# Designing a minibinder against a Companilactobacillus hydrolase

Target hydrolase: MKKAIIYVHGKGGSALEAERFKKNCPGFEMIGVDYREYLPWVVEKQVRDTYEKLTSKYDQIFLLANSIGVYFSMLALQDMPIKKALFISPILDMEKSITDTLEENNLTEADLRDQQEITLGRKTLSWKYLQFVREHPINWQIETEILYGQKDDHTSNEVLNDFVGNHNAHVTIMENGEHWFHTKEQLTFLDNWMKKTVES

Starting binder: SDDDDDDDVLDAIDYFLLRLDSISSSSSSSSFFFADDEDDAEFDESLSAVAALAEPLRRRGGRVSDESLEEFIKLISDFAKKYGLY

Structure prediction before any mutation:
Amino acid sequence: MKKAIIYVHGKGGSALEAERFKKNCPGFEMIGVDYREYLPWVVEKQVRDTYEKLTSKYDQIFLLANSIGVYFSMLALQDMPIKKALFISPILDMEKSITDTLEENNLTEADLRDQQEITLGRKTLSWKYLQFVREHPINWQIETEILYGQKDDHTSNEVLNDFVGNHNAHVTIMENGEHWFHTKEQLTFLDNWMKKTVES
Amino acid sequence: SDDDDDDDVLDAIDYFLLRLDSISSSSSSSSFFFADDEDDAEFDESLSAVAALAEPLRRRGGRVSDESLEEFIKLISDFAKKYGLY
């Protein structure tokens, strides 16, 4: 049985991160999606194209996704026979992520609509992006394991619990874990979680 | 044992350096994220300073004290949070 994992990185990451994580999944070929533009209509096509190239070569295809890569992966793969998904620090509600950012900056949706794009330091909000998110709802049914840092400040406990309560999903929480798993202890926890859950 | 701890430390540093290389080689970002020229100059100096601290730690391996490593990891965490790198 030939098994593959599609890896979809998060913000600031790269496809090369698959080389670090593949040690946790012996017997799998891990393929990182090399995307550089964080637009859902662009990344959806890249993820789907990667999936389609793998269907003739592998008997089972799994997903490993991080942060915003979770949103892009759900958008692209929700209707595909993915065997199992592993989500690290997921962005589970992209609409809320965008609207919360507006509120935190004392902006309204009307402001975003009228300006089309608003730059906030190193962040650019886009009306077209928000419209796309609302016009393309996600119906995720794939068996999913979630790793969530207790101190994650990108996805609230409310969003996480709502997702888990409405989907075929189980969550593992790391005490003092963050949105970015990067310390020695955090990476050890992540690696052990991945080894335990990929074939569970 | 101490050898396992040294490997974990080097792995964390290597993972951080991989993230820095990805960020510095990719100037384009999603429409959800954008940097201006003034922030780029300060960012580049800060990034170079953090990278310069990382390389000696990687070469030293297990000869770095736990306190020095924890201070370095805190610096990269604070840097990454300041510039929205995740």
């Amino acid at each position: 049985m030939k098994k593959a994992i599609i890896y979809v990185h998060g913000k600031g990451g790269s496809a090369l991160e698959a080389e670090r994580f593949k040690k946790n999944c012996p017997g799998f070929e891990m393929i990182g999606v090399d995307y550089r533009e964080y637009l859902p209509w662009v990344v959806e096509k890249q993820v789907r194209d990667t999936y389609e190239k793998l269907t003739s070569k592998y008997d089972q295809i799994f997903l490993l996704a991080n942060s915003i890569g979770v949103y892009f992966s759900m958008l692209a793969l929700q209707d595909m026979p993915i065997k199992k998904a592993l989500f690290i620090s997921p962005i589970l509600d992209m609409e809320k992520s965008i609207t919360d950012t507006l509120e935190e900056n004392n902006l309204t949706e009307a402001d975003l609509r009228d300006q089309q794009e608003i730059t906030l330091g190193r962040k650019t909000l886009s009306w077209k992006y928000l419209q796309f998110v609302r016009e393309h709802p996600i119906n995720w049914q794939i068996e999913t394991e979630i790793l969530y840092g207790q101190k994650d400040d990108h996805t609230s406990n409310e969003v996480l619990n709502d997702f888990v309560g409405n989907h075929n999903a189980h969550v593992t929480i790391m005490e003092n874990g963050e949105h970015w798993f990067h310390t020695k202890e955090q990476l050890t926890f992540l690696d052990n979680w991945m080894k335990k859950t990929v074939e569970s | 044992s101490d050898d396992d701890d040294d490997d974990d430390v080097l792995d964390a540093i290597d993972y951080f350096l991989l993230r820095l290389d990805s960020i510095s080689s990719s100037s384009s970002s999603s429409s959800f994220f954008f940097a201006d020229d003034e922030d780029d100059a300060e960012f580049d100096e800060s990034l170079s300073a953090v990278a310069a601290l990382a390389e000696p730690l990687r070469r030293r391996g297990g000869r770095v004290s736990d306190e020095s490593l924890e201070e370095f990891i805190k610096l990269i965490s604070d840097f990454a949070k300041k510039y929205g790198l995740y």

All structures and outcomes here are model predictions, and none was measured in an experiment.

## The binder's helices and C-terminal tail

Q: The starting binder has no reliably modelled position on the target, so its contacts are unknown. What follows from D40Y in helix 2, Y83D in helix 3 and Y86H in the tail?

A: The design is disfavored by the calculation. It also lacks a dependable placement, so no contact explains the result, and the start remains the running best.

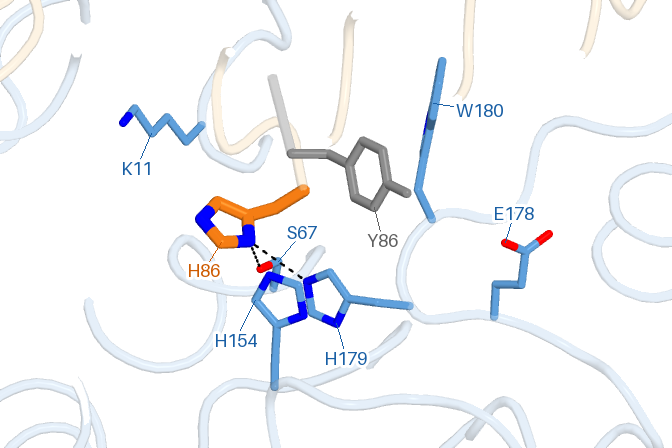
Binder Y86H near target K11, H154, H179 and W180, with the old side chain gray, the new one orange and target residues blue. Dashes in these pictures mark polar contacts in a single prediction; the text counts only contacts that most of the models share.

Q: What about I23Q in helix 1 with S30A in the central loop that follows it?

A: This pair is inferior by the score and is dropped. One site gains polarity and the other loses it, but the binder's position stays uncertain.

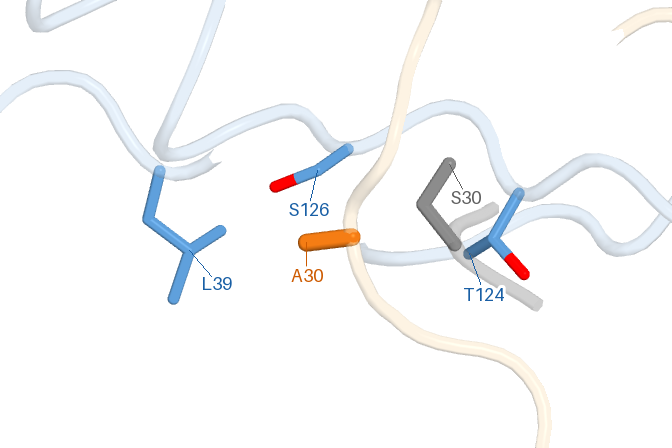
Binder S30A near target L39, T124 and S126, with the old binder laid onto the new pose.

Q: How does D11E, in helix 1, fare alone?

A: The calculation disfavors it. Glutamate keeps the charge and reaches further, but without a trustworthy pose the cost is unexplained. The binder keeps D11.

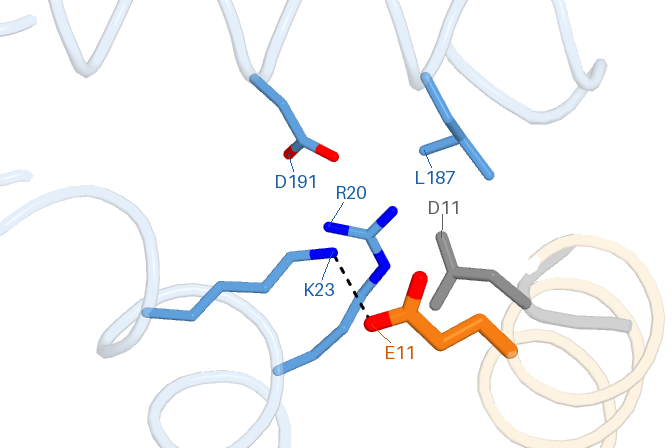
Binder D11E beside target R20, K23, L187 and D191.

Q: What happens with R19Y and S29H in helix 1, plus S77Q in helix 3?

A: By the score, the design is inferior to the start. It trades a positive charge for a ring and enlarges both serines, and docking remains unresolved.

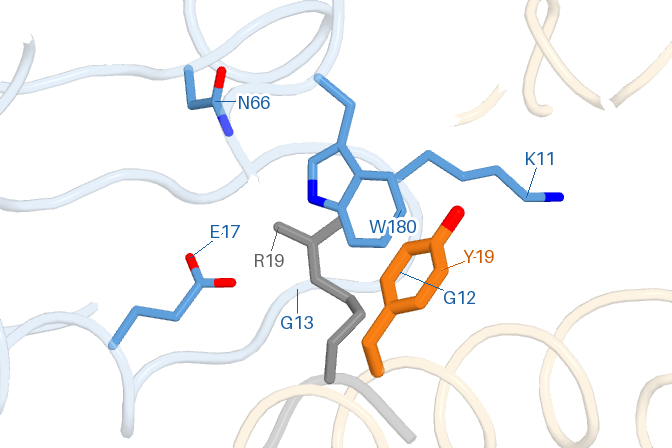
Binder R19Y near target K11, G12, G13, E17 and W180.

Q: How does S30A in the central loop do alongside Y86P in the tail?

A: The combination is disfavored by the calculation. Both swaps remove a hydroxyl and proline restricts the backbone, but no reliable pose shows which change matters.

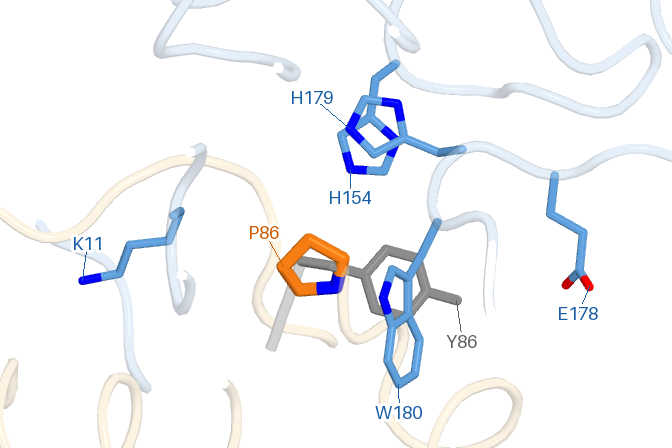
Binder Y86P near target K11, H154, H179 and W180.

## Helix 1, the central loop and helix 2

Q: What comes of I23V in helix 1 with F33I and F34W in the central loop?

A: This design is inferior by the score. All the sites stay hydrophobic while changing size, and the binder still finds no definite seat.

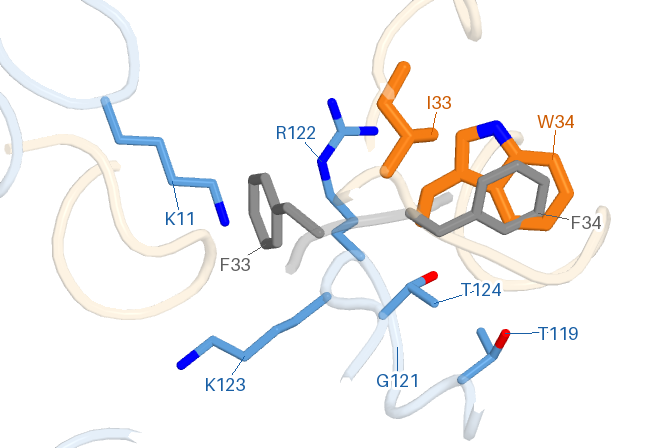
Binder F33I and F34W near target T119, R122, K123 and T124.

Q: And R19M in helix 1 with F33S in the central loop?

A: The calculation disfavors the pair. A charge and an aromatic ring go together, and the uncertain placement leaves their effects inseparable.

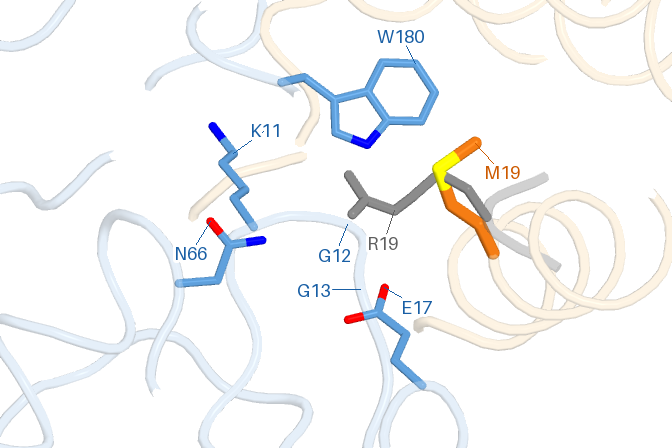
Binder R19M near target G12, G13, E17 and W180.

Q: What does D5N, near the beginning of helix 1, do?

A: It is level with the start by the score and is not kept. Removing this negative charge leaves the pose undetermined.

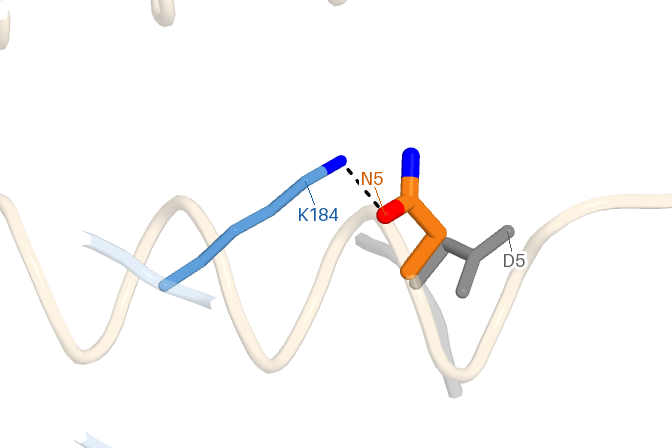
Binder D5N near target K184.

Q: How does R19K in helix 1 fare with S31F and F32N in the central loop?

A: The design is inferior by the score, so the start stays the running best. Position 19 remains positive and the loop's phenylalanine shifts by one place, with no credible contacts to interpret.

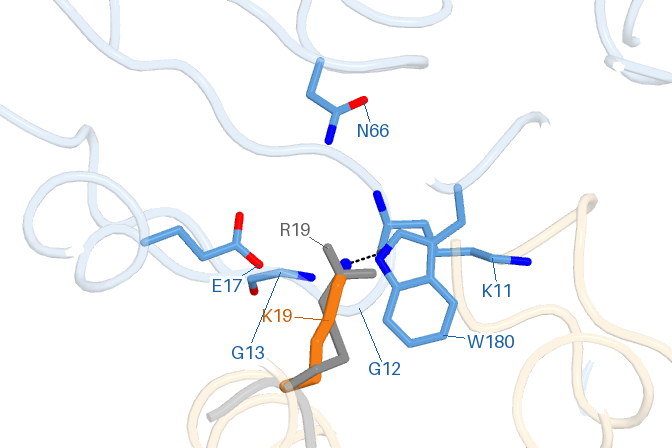
Binder R19K near target G12, G13, E17 and W180.

Q: What results from F33S in the central loop with D40E in helix 2, where the old residues have no known partners?

A: The pair is strongly favored by the calculation and becomes the running best. The binder now has a defined position. Its S33 brushes target T119, G121, R122 and T124, while its E40 makes no lasting contact.

A small polar residue may suit this surface better than phenylalanine, and glutamate generally supports a helix better than aspartate. Neither swap is isolated, though. F33S also appeared in a disfavored design with R19M, so its companions evidently matter.

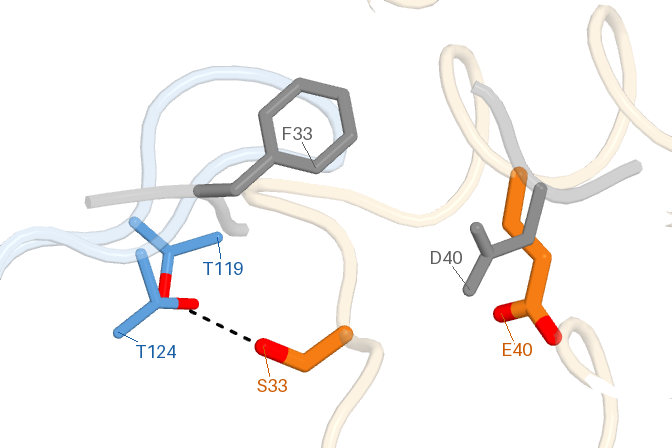
Binder F33S and D40E with target T119 and T124, the old binder laid onto the new pose.

## The target's K11–G13 loop

Q: Binder Y86 rests against target H154, H179 and W180 and shares a backbone hydrogen bond with target K11. What does Y86E do?

A: The calculation rates it about even with the running best, and it is not kept. Binder E86 lies against target G10, K11, S67, I68 and H179. It retains the backbone bond and adds hydrogen bonds involving target K11, N66, S67 and I68.

Elsewhere, binder Y15, L18 and R19 gain packing with target F21, E17 and G13, respectively. However, binder F16 leaves target H182, binder R19 loses its bond to the target K11 backbone, and binder K81 loses its salt bridge with target E178. Gains and losses plausibly cancel.

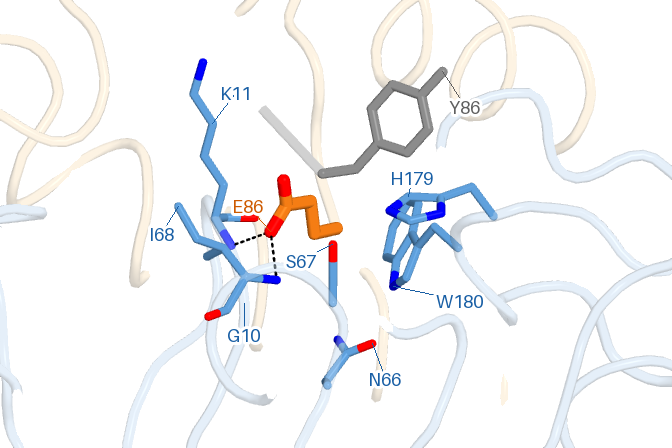
Binder Y86E among target G10, K11, N66, S67, I68 and H179.

Q: Binder R19, in helix 1, hydrogen-bonds to the backbone of target K11 and G12, lies against target G12 and W180, and forms a salt bridge with target E17. Binder G84, in the tail, only grazes target K11. What follows from R19G with G84R?

A: The design is far inferior by the score and is discarded. The binder can no longer be placed reliably. Glycine cannot supply arginine's charge, reach or side-chain hydrogen bonds, and it tends to weaken helices, so R19G is the likelier cause. Still, G84R could contribute by crowding the tail or putting a positive charge near target K11.

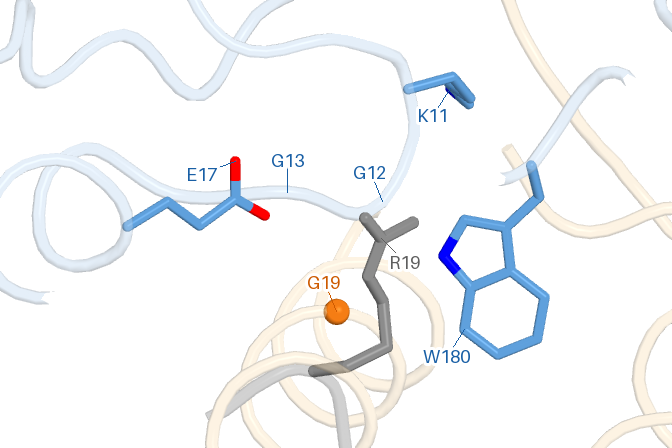
Binder R19G beside target K11, G12, G13, E17 and W180.

## Helix 1 and the flanking contacts

Q: Binder A12, in helix 1, has no persistent partner on the target. What is the effect of A12I?

A: The calculation favors it, making this the running best. Binder I12 now leans against target K184, although binder Y15 loses its packing with target E17. Lysine has a long hydrocarbon stem, and isoleucine probably covers a part of it that alanine cannot reach. As the only swap, A12I earns the credit.

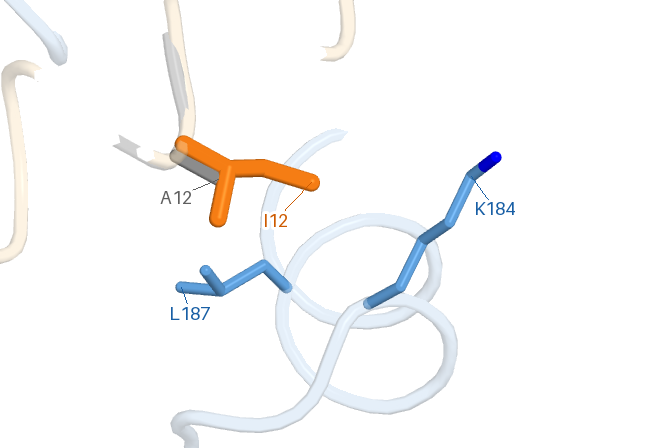
Binder A12I beside target K184 and L187.

Q: Binder V9 in helix 1 and D39 in helix 2 make no stable target contacts, and I73 in helix 3 just skims target H182. How do V9N, D39E and I73E fare together?

A: The design is superior by the score, and all three swaps carry forward. Binder N9 hydrogen-bonds to target K184, and binder E39 forms a salt bridge with target R122. Binder E73 sits against target T183 and hydrogen-bonds to the target K184 backbone. Nearby, binder I12 reaches target L187, while binder D66 pairs with the charge of target K184 and binder L69 nestles against it.

Polar groups seem to answer partners that valine and isoleucine cannot bond with, and glutamate may span a gap too wide for aspartate. The individual contributions are unknown.

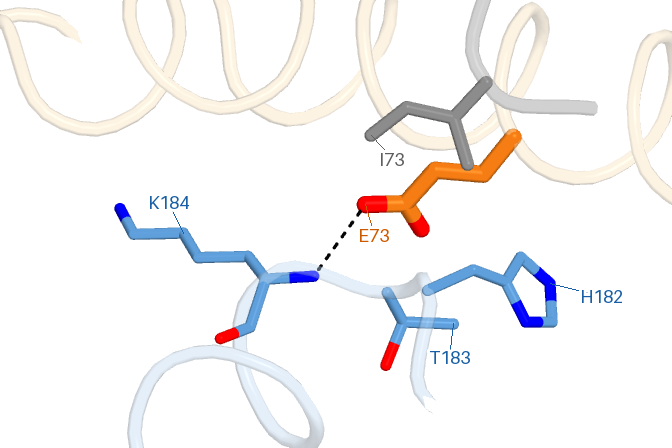
Binder I73E beside target H182, T183 and K184.

Q: Binder S22, in helix 1, hydrogen-bonds to the backbone of target G12 and G13, and binder F32, in the central loop, lightly touches target R122. What do S22A and F32S do?

A: The result is a tie by the score, and the running best stands. Binder A22 gives up those bonds but fits against target G13, and binder S32 still only grazes target R122. Binder F34 and F43 settle against that arginine as binder E39 loses its salt bridge to it, and binder Y15 regains target E17. The added packing may offset the lost polar contacts.

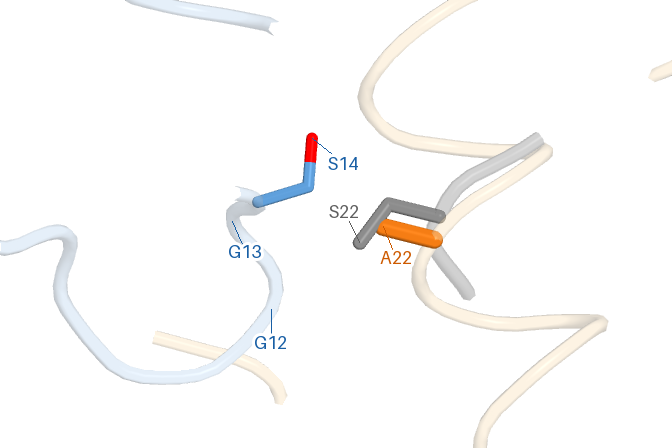
Binder S22A beside target G12, G13 and S14.

Q: Binder I12 covers target K184 and L187, binder E39 pairs with target R122, and the backbone of binder G84 bonds to target K11. What happens with I12R, E39N and G84A?

A: This design is disfavored by the calculation and set aside. Binder R12 touches target K184 but not L187, N39 has no regular partner, and A84 keeps the backbone bond. Binder N9, D66 and L69 all lose hold of target K184. In return, binder F34 meets target R122, and binder E73 gains contacts with target H182 and T183.

An arginine beside the target's lysine may unsettle that cluster, and neutral asparagine cannot form a salt bridge. Either could account for the decline, and G84A cannot be excluded.

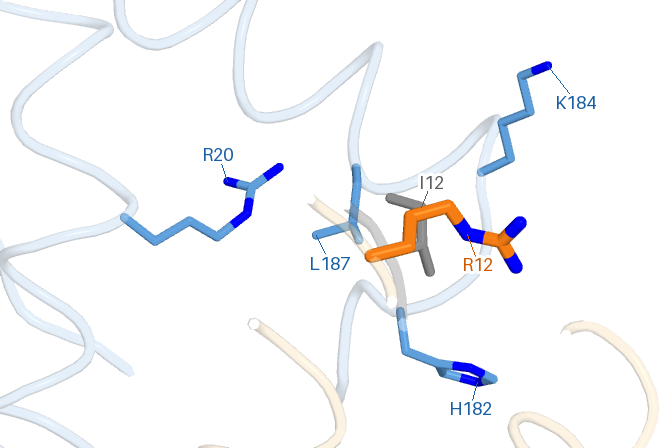
Binder I12R near target R20, H182, K184 and L187.

Q: Binder S27, in helix 1, makes no sustained target contact. Binder Y86 lies against target H154, H179 and W180, with its backbone bonded to H154. What comes of S27A with Y86E?

A: The pair is superior by the score and is kept. Binder A27 stays clear of the target. Binder E86 still touches target H154 and H179, but loses W180 and the backbone bond, and approaches the like charge of target D153. The backbone of binder E73 gains a bond to target H182, and binder L85 meets target G12. Binder D66 and L69 release target K184, and binder G84 loses its bond to target K11.

These contacts do not clearly explain the gain. Alanine may stabilize helix 1, and Y86E alone was neutral earlier, but that was in a different background, so neither swap can claim the credit.

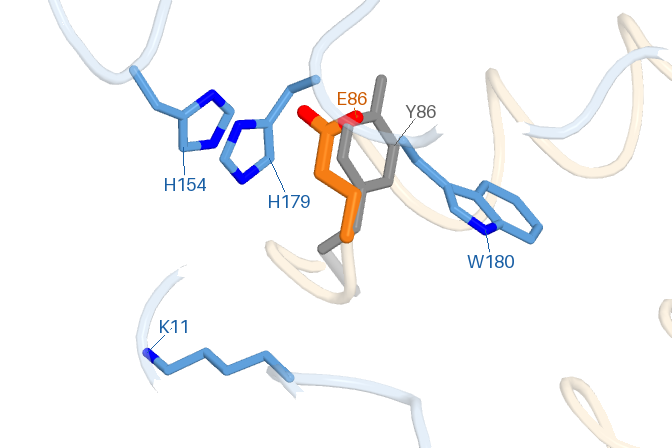
Binder Y86E near target K11, H154, H179 and W180.

## The interface as a whole

That design is the overall best. It carries V9N, A12I, S27A, F33S, D39E, D40E, I73E and Y86E, has a confidently predicted interface, and is far superior to the start by the score.

Final binder: SDDDDDDDNLDIIDYFLLRLDSISSSASSSSFSFADDEEEAEFDESLSAVAALAEPLRRRGGRVSDESLEEFEKLISDFAKKYGLE

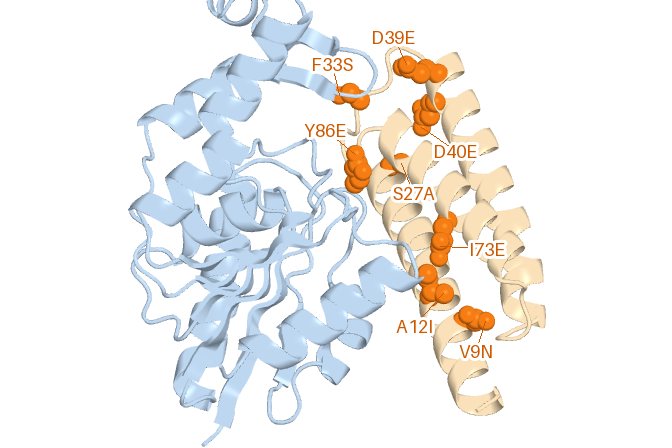
The final complex, with the target pale blue, the binder pale orange and side chains that differ from the start as orange spheres.

The predictions favor a binder whose helix 1 runs along the target's G12–S14 loop and W180. Binder R19 appears central, bonding to the target G12 backbone and pairing with target E17. Every design replacing it was disfavored, though each included other swaps. Binder D11 forms salt bridges with target R20 and K23, and aspartate outscored glutamate there in the starting background.

Nonpolar surface comes from binder I12 against target K184 and L187, the best-isolated gain. Binder Y15, I76 and A80 surround target W180, and binder F16 meets target H182, although these positions were never varied.

At the edges, the favored designs offer polar partners: binder N9 for target K184, E73 for the target's H182–K184 backbone, a small S33 for target T124, E39 for target R122 and the untested K81 for target E178. Binder positions 22 and 86 seem more tolerant.

The predictions, drawn here from combined swaps, argue against removing the binder's arginine at 19, placing a positive charge at 12 beside target K184, or neutralizing the acid at 39.